A glutamate on one helix of the target, an N-6 adenine-specific DNA methylase from Bacilli, meets an arginine, an alanine and a tryptophan from the nanobody considered here. Every structure is computed, and every verdict on binding comes from a prediction about the interface rather than a measurement.

The target sequence: MDQELKDSIMGALELVIDPELGVDIVNLGLVYDVEMDEEGKATVTMTLTSMGCPLAGTIVDQVKRALADIPEVKETDVNIVFNPPWSKDMMSRYAKIALGIR

The starting nanobody: QVQLQESGGGLVQAGGSLRLSCAASGRYVRFRPMGWYRQAPGKEREFVATIRFAGITNYADSVKGRFTISRDNAKNTVYLQMNSLKPEDTAVYYCAALRWRGDISEYWNEEDVLYWGQGTQVTVSS

Backbone model:
């Protein structure tokens, strides 16, 4: 995938806010990988802050809506994984400051 | 190909205000982090401010509280509102399109700038 397209996808994913923490999924370190096939199908591999998150469907829908604004993206698939498990060390410095975490 | 066009520079008295604009065009520019850098005569180009597509911002300490970066994503335009201008703000101001980084505070140098504008002169008289 073109790196400038990948940058655009990551930028758009900043619109997706984790409703429990109030921080976007990118700064939380929830996005593990993004890939695009030759047909314009983007696959976002990501995790959740806990395995039992009841808002997973809401987050998936927001990811799909965010990427629908990118012309090259014809379809979005969201692959939720729990390995590696998420930890607070995956957060950006911005997210740690926003949440008061050291 | 990305093109960045600055405008709004000029001569202003100390304590005054200016608003710079940067119109961006090209492929993949819509969601890209954008920033302003400046270069005073005889000095290295320095970071001023960055803004991400979602509106998250970062500023150099020397401009915090006086300068405000904003963006109009529908127009692909970035603004720098400069208030309480000082003679030390005199510089050529450059719009920049940046590589995406997870931590906005990491844009303090030029390593992540992919595209530069031509620059606009700001001169603050005492």
């Amino acid at each position: 995938m073109d790196q400038e397209l990948k940058d655009s996808i990551m930028g758009a994913l900043e619109l997706v806010i984790d409703p429990e923490l109030g921080v976007d999924i990118v700064n939380l370190g929830l996005v593990y990988d993004v890939e695009m096939d030759e047909e314009g199908k983007a696959t976002v591999t990501m995790t959740l802050t806990s395995m039992g998150c009841p808002l997973a469907g809401t987050i998936v829908d927001q990811v799909k809506r965010a990427l629908a604004d990118i012309p090259e993206v014809k379809e979005t698939d969201v692959n939720i994984v729990f390995n590696p498990p998420w930890s607070k060390d995956m957060m950006s410095r911005y997210a740690k400051i926003a949440l008061g975490i050291r | 190909q990305v093109q960045l066009q600055e405008s709004g520079g000029g001569l202003v008295q100390a304590g005054g205000s200016l608003r710079l604009s940067c119109a961006a065009s090209g492929r993949y520019v819509r969601f890209r982090p954008m920033g302003w850098y400046r270069q005073a005569p005889g000095k290295e180009r320095e970071f001023v401010a960055t803004i991400r597509f979602a509106g998250i911002t970062n500023y150099a300490d020397s401009v915090k509280g006086r300068f405000t970066i904003s963006r109009d994503n529908a127009k692909n335009t970035v603004y720098l509102q400069m208030n309480s201008l000082k003679p030390e703000d005199t510089a050529v101001y450059y719009c920049a399109a940046l590589r995406w980084r997870g931590d906005i505070s990491e844009y303090w140098n030029e390593e992540d700038v992919l595209y530069w504008g031509q620059g606009t002169q700001v001169t603050v008289s005492s």

That glutamate is target E14, and its partners are binder R52 and A54 in CDR2 and W100 in CDR3. The binder's CDR1 faces a surface where acidic target residues (E4, D7, D69, E72) mix with nonpolar ones (L5, A12, I70). Each replacement is made in the binder, and each design is compared with the reference, the best design so far.

How does the R32→N design bind compared with the starting reference? In CDR1, R32 forms salt bridges with target E4 and D7.

Result: It is predicted to bind more weakly. No reliable pose emerges, so the cause is uncertain, but neutral asparagine gives up a charge attraction that this reference may depend on.

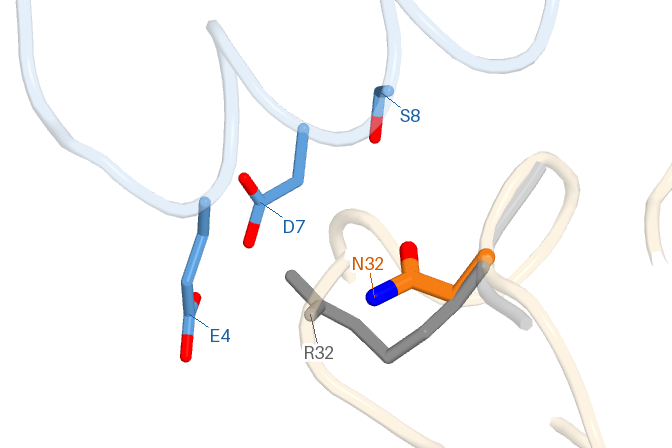
R32→N, with the old side chain gray, the new one orange, and target E4, D7 and S8 blue. In every panel, a dashed line is a polar contact in that particular model; the text counts only contacts that most of the models share.

Is binding better after D103→I, or not? D103, in CDR3, only grazes target R93.

Result: Not better; the prediction is worse. The complex cannot be modelled with confidence. Aspartate may benefit from the nearby positive charge even with little direct contact, which isoleucine cannot do.

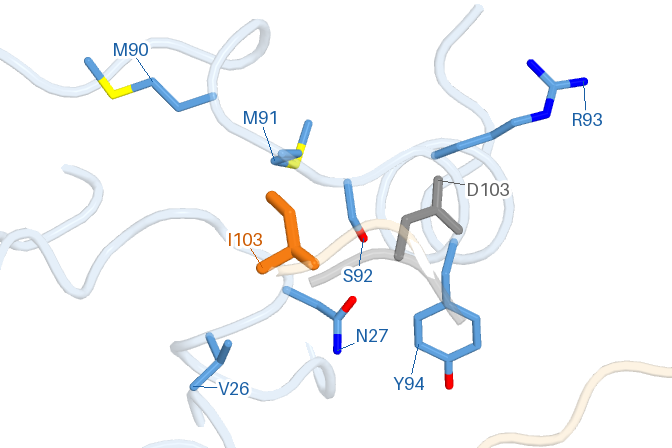
D103→I, shown with target V26, N27 and M90 through Y94.

Is R32→S/D103→N likely to make the binder stickier? It neutralizes both the arginine paired with target E4 and D7 and the aspartate near target R93.

Result: No, it is expected to be less sticky. The pose is again uncertain, and the loss cannot be divided between the replacements.

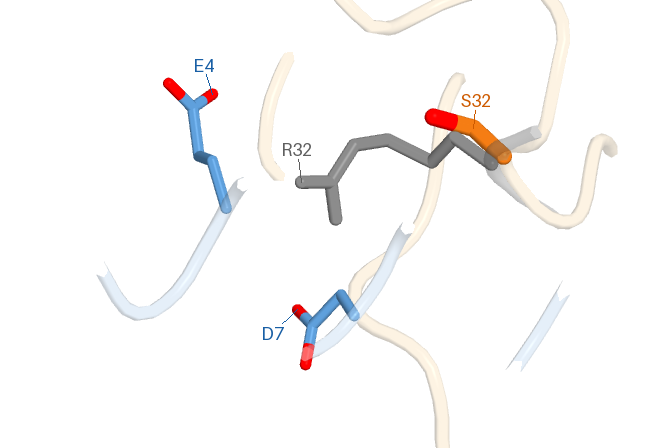
R32→S beside target E4 and D7.

How does the F31→W design compare with the reference? F31, in CDR1, rests against target S8, A12 and I70.

Result: It is predicted to bind far more tightly and becomes the reference. W31 keeps those contacts and reaches target D69 and P71. Binder F53 also gains target A12, while binder Y115 stops resting against target E4. The larger indole ring probably fills the space between the target's helix and loop more completely.

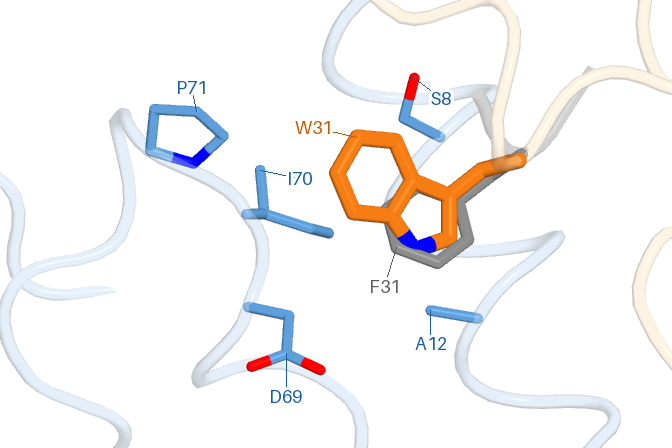
F31→W among target S8, A12, D69, I70 and P71.

Does binding improve after Y28→T/R32→M? Y28, in CDR1, now lies against target E4, L5, S8 and E72 and hydrogen bonds to E72, while R32 pairs with target E4 and D7.

Result: No, predicted binding is worse. T28 offers only a hydrogen bond to target E4, M32 finds no lasting partner, and binder W100 loses its backbone hydrogen bond to target D7. Losing the ring, the charge or both could account for this.

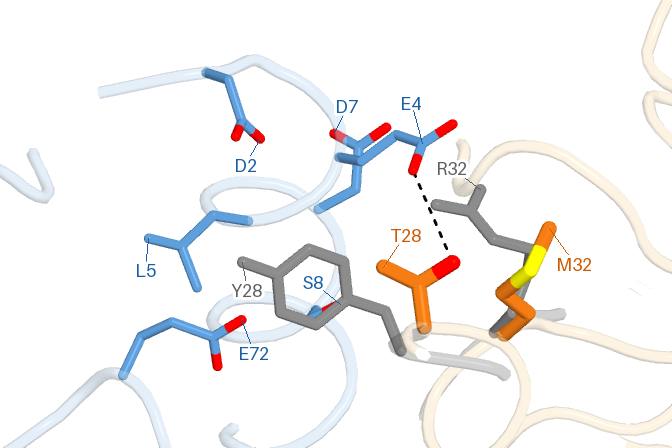
Y28→T/R32→M with target E4, L5, D7, S8 and E72.

Is Y28→T alone likely to make the binder stickier? R32 stays, and a short, branched side chain replaces the ring lying across target E4, L5, S8 and E72.

Result: No, it is expected to be far less sticky, and its pose is unresolved. Threonine is probably too small to cover the same surface. The contacts do not explain why it fares worse alone than with R32→M.

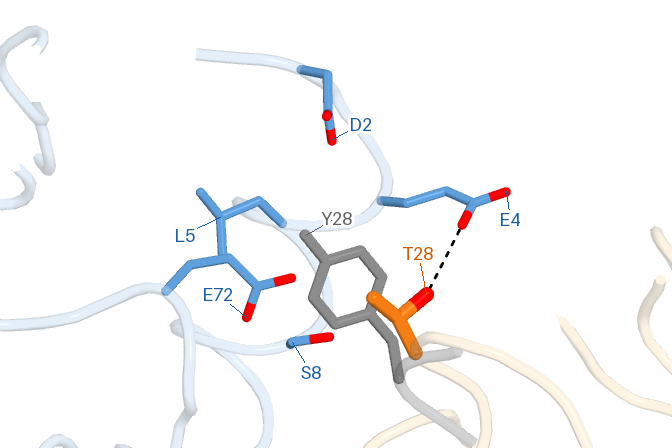
Y28→T with target D2, E4, L5, S8 and E72.

How does the G102→R design bind relative to the reference? G102, in CDR3, has no side chain and just brushes target N27 and S92.

Result: It is predicted to bind far more tightly, and R102 joins W31 in the reference. The arginine lies along target V26, N27 and S92 and hydrogen bonds to the backbone of V26 and M90. Backbone carbonyls are good partners for arginine, and these gains apparently outweigh the loss of binder R32's salt bridge and W100's backbone hydrogen bond to target D7, and of binder Y115's hydrogen bond to target E4.

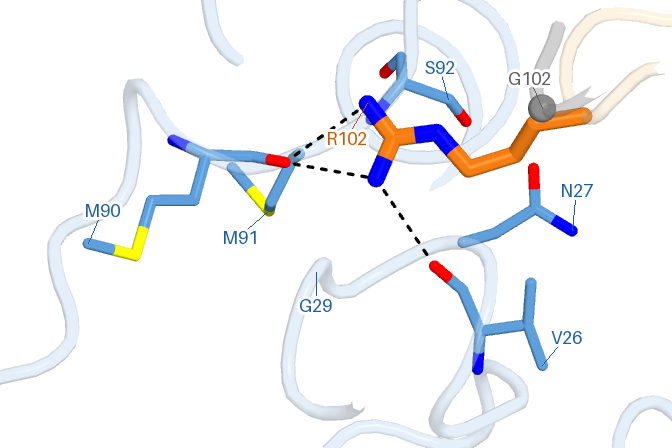
G102→R among target V26, N27, M90 and S92.

Is binding better after Y28→T/W31→F, or not? Y28 covers target E4, L5, S8 and E72, and W31 spans target S8, A12, D69, I70 and P71.

Result: Not better; it is computed to be far worse. T28 touches only target E4, and F31 falls short of P71. Binder R32 switches from target E4 to D7, and binder W100 regains its backbone bond to D7. Both replacements shrink the aromatic surface of CDR1, and the earlier single replacements suggest that both contribute.

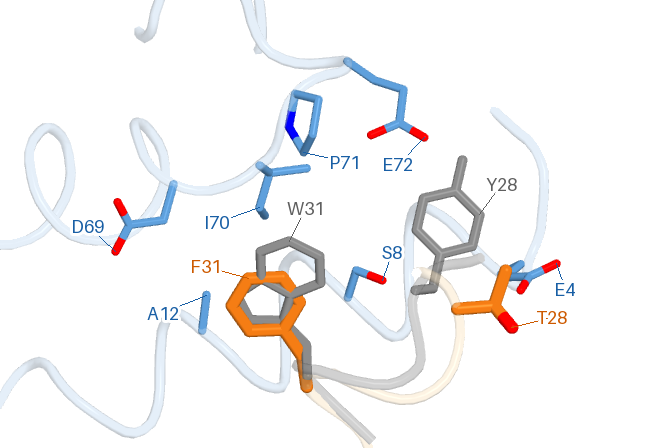
Y28→T/W31→F with target E4, S8, A12 and D69 through E72.

Would D103→W make the binder stickier? It puts a bulky ring in place of the aspartate that skims target R93.

Result: No, the prediction is far less sticky. W103 settles against target S92, while binder R102 loses its contact with S92 and its hydrogen bond to the backbone of target V26. The ring seems to compete with its own neighbor for space.

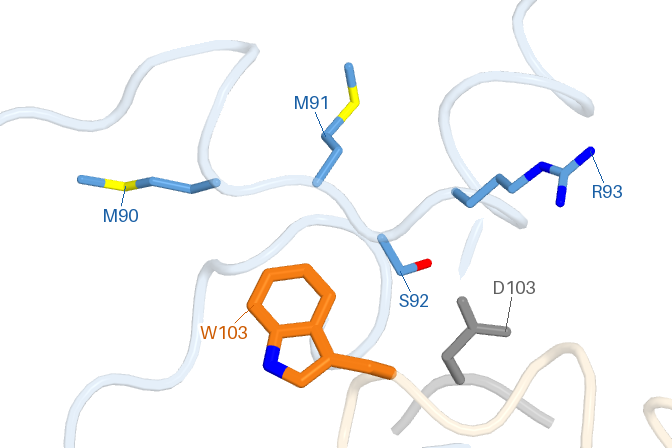
D103→W beside target M90, M91, S92 and R93.

How does the D103→M design compare? Here a flexible, uncharged chain replaces the same aspartate at the edge of target R93.

Result: It is predicted to bind more weakly than the reference. M103 makes only glancing contact with target S92, so the contacts explain little. Isoleucine, tryptophan and methionine all remove a negative charge near target R93, which may be their shared cost.

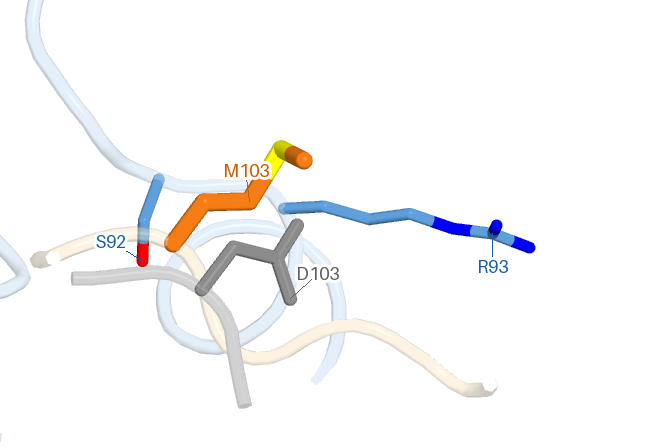
D103→M beside target S92 and R93.

Is binding better after F53→Y? F53, in CDR2, sits on the nonpolar target residues A12 and L15.

Result: Not better; the prediction is about unchanged, and F53 stays. Y53 keeps the same partners, and binder D103 gains a hydrogen bond to the backbone of target R93. The ring probably does the work here, with the hydroxyl merely tolerated.

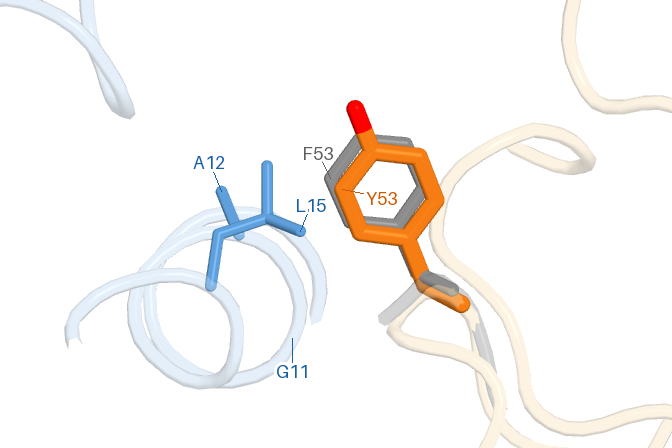
F53→Y with target G11, A12 and L15.

Is Y28→H/W100→I likely to make the binder stickier? Y28 lies over target E4, L5, S8 and E72, while W100 presses against target D7, M10 and V26 and hydrogen bonds to E14.

Result: No, it is expected to be less sticky. H28 keeps much of tyrosine's footprint and hydrogen bonds to target S8, E72 and the E4 backbone, but I100 retains only target D7. Binder R102 loses its bond to the target V26 backbone, binder R32 shifts from target E4 to D7, and binder R27 picks up E4. The lost tryptophan contacts are a plausible cause, although neither replacement is tested alone.

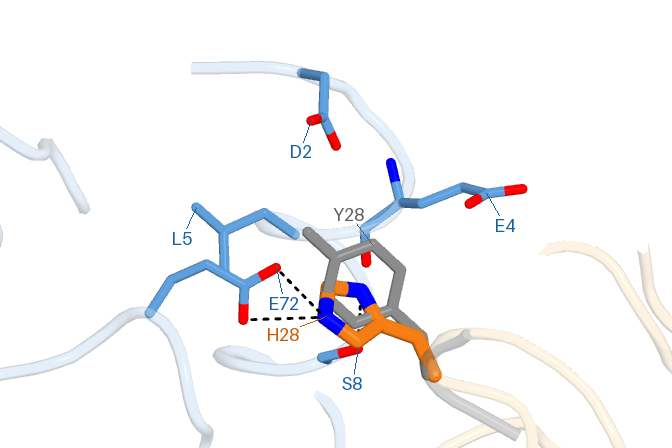
Y28→H with target E4, L5, S8 and E72.

How does R32→N fare in a reference that carries W31 and R102? Here the arginine forms a salt bridge with target E4 only.

Result: It is predicted to bind about as the reference does, and R32 stays. N32 has no stable contact, while binder Y115 regains its hydrogen bond to target E4. The same replacement hurts the starting design, so its cost depends on context, perhaps because R32 now has no bridge to target D7 to lose.

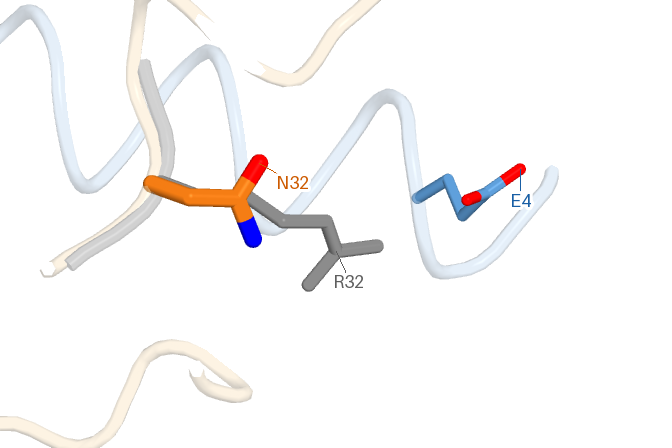
R32→N beside target E4.

Is binding better after R32→K/A54→S, or not? R32 pairs with target E4, and A54, in CDR2, nestles against target E14 and L15.

Result: Better in the prediction, yes, and both replacements enter the reference. K32 keeps the salt bridge, S54 touches target E14 but no longer L15, and binder W100 gains contact with target G11. A subtly closer fit along the helix is possible, but neither replacement can be credited separately.

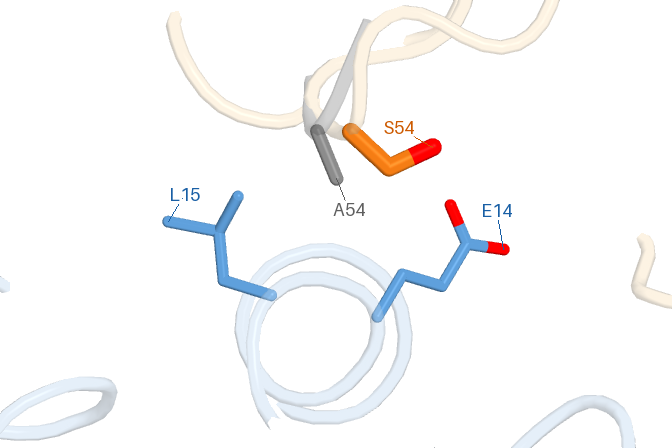
A54→S beside target E14 and L15.

Would Y28→F make the binder stickier? It removes the hydroxyl from a tyrosine that hydrogen bonds to target E72 and also rests on E4, L5 and S8.

Result: No, stickiness is expected to be about unchanged, and Y28 stays. F28 covers the same residues without the hydrogen bond. Together with the threonine designs, this suggests that the ring matters more than its hydroxyl.

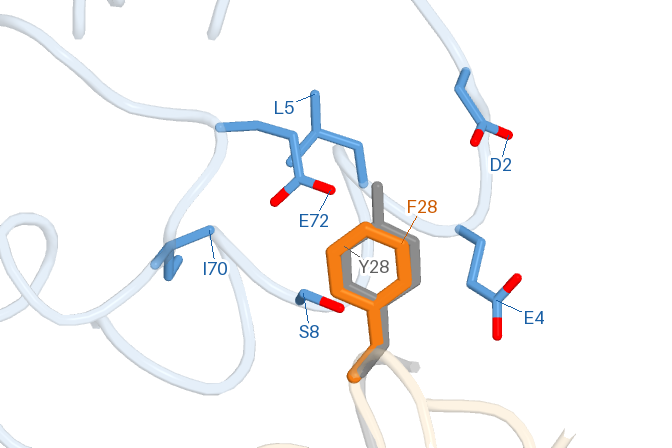
Y28→F with target E4, L5, S8, I70 and E72.

How does the I56→A design bind compared with the reference? I56, in CDR2, leans on target Y94.

Result: It is predicted to bind more weakly. A56 keeps no consistent contact, and a new hydrogen bond from binder D103 to the target R93 backbone does not make up the difference. Alanine is probably too short to reach the tyrosine ring.

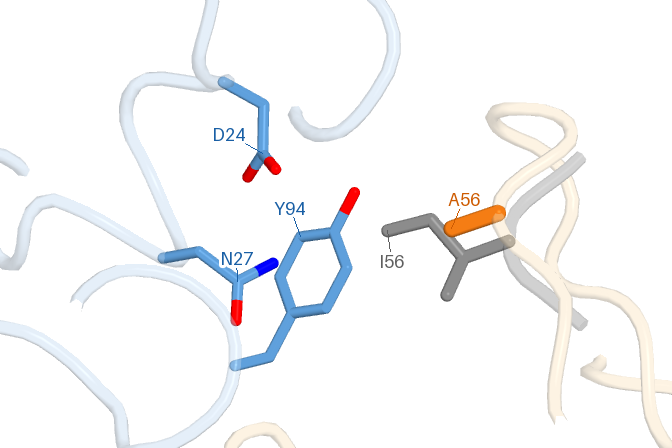
I56→A with target D24, N27 and Y94.

The best design overall carries F31→W/R32→K/A54→S/G102→R. It is predicted to bind far better than the start, and its interface is modelled with confidence.

Its sequence: QVQLQESGGGLVQAGGSLRLSCAASGRYVRWKPMGWYRQAPGKEREFVATIRFSGITNYADSVKGRFTISRDNAKNTVYLQMNSLKPEDTAVYYCAALRWRRDISEYWNEEDVLYWGQGTQVTVSS

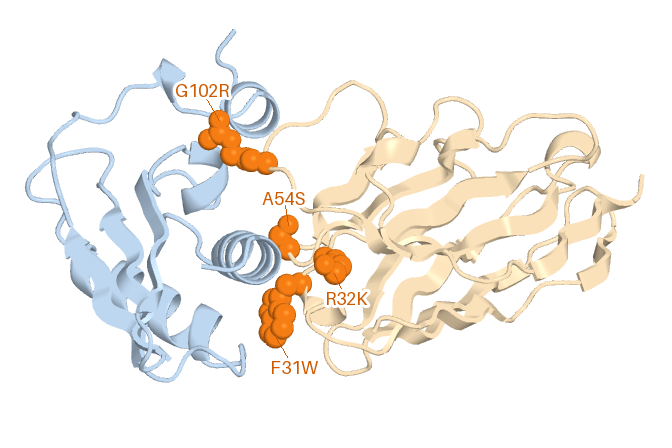
The final complex, with the target pale blue, the binder pale orange, and side chains that differ from the start as orange spheres.

What, then, does this target want from a binder? The predictions most strongly favor tryptophan at binder position 31, spanning the target's helix and its loop from D69 to P71, and arginine at 102, reaching the backbone of target V26 and M90. They also favor an aromatic ring at binder position 28, where tyrosine and phenylalanine serve about equally, as they do at 53. A nonpolar side chain at 56 should be long enough to meet target Y94, and W100 looks worth keeping against the helix, though that evidence comes from a paired replacement.

Around these contacts, the favored design answers target E72, E4 and E14 with binder R27, K32 and R52. Of these positions only 32 is varied, and lysine there is favored in company with S54. The predictions argue against shrinking the side chains at 28, 31 and 56, and against trading binder D103 for a hydrophobic residue, above all a bulky one that may crowd R102.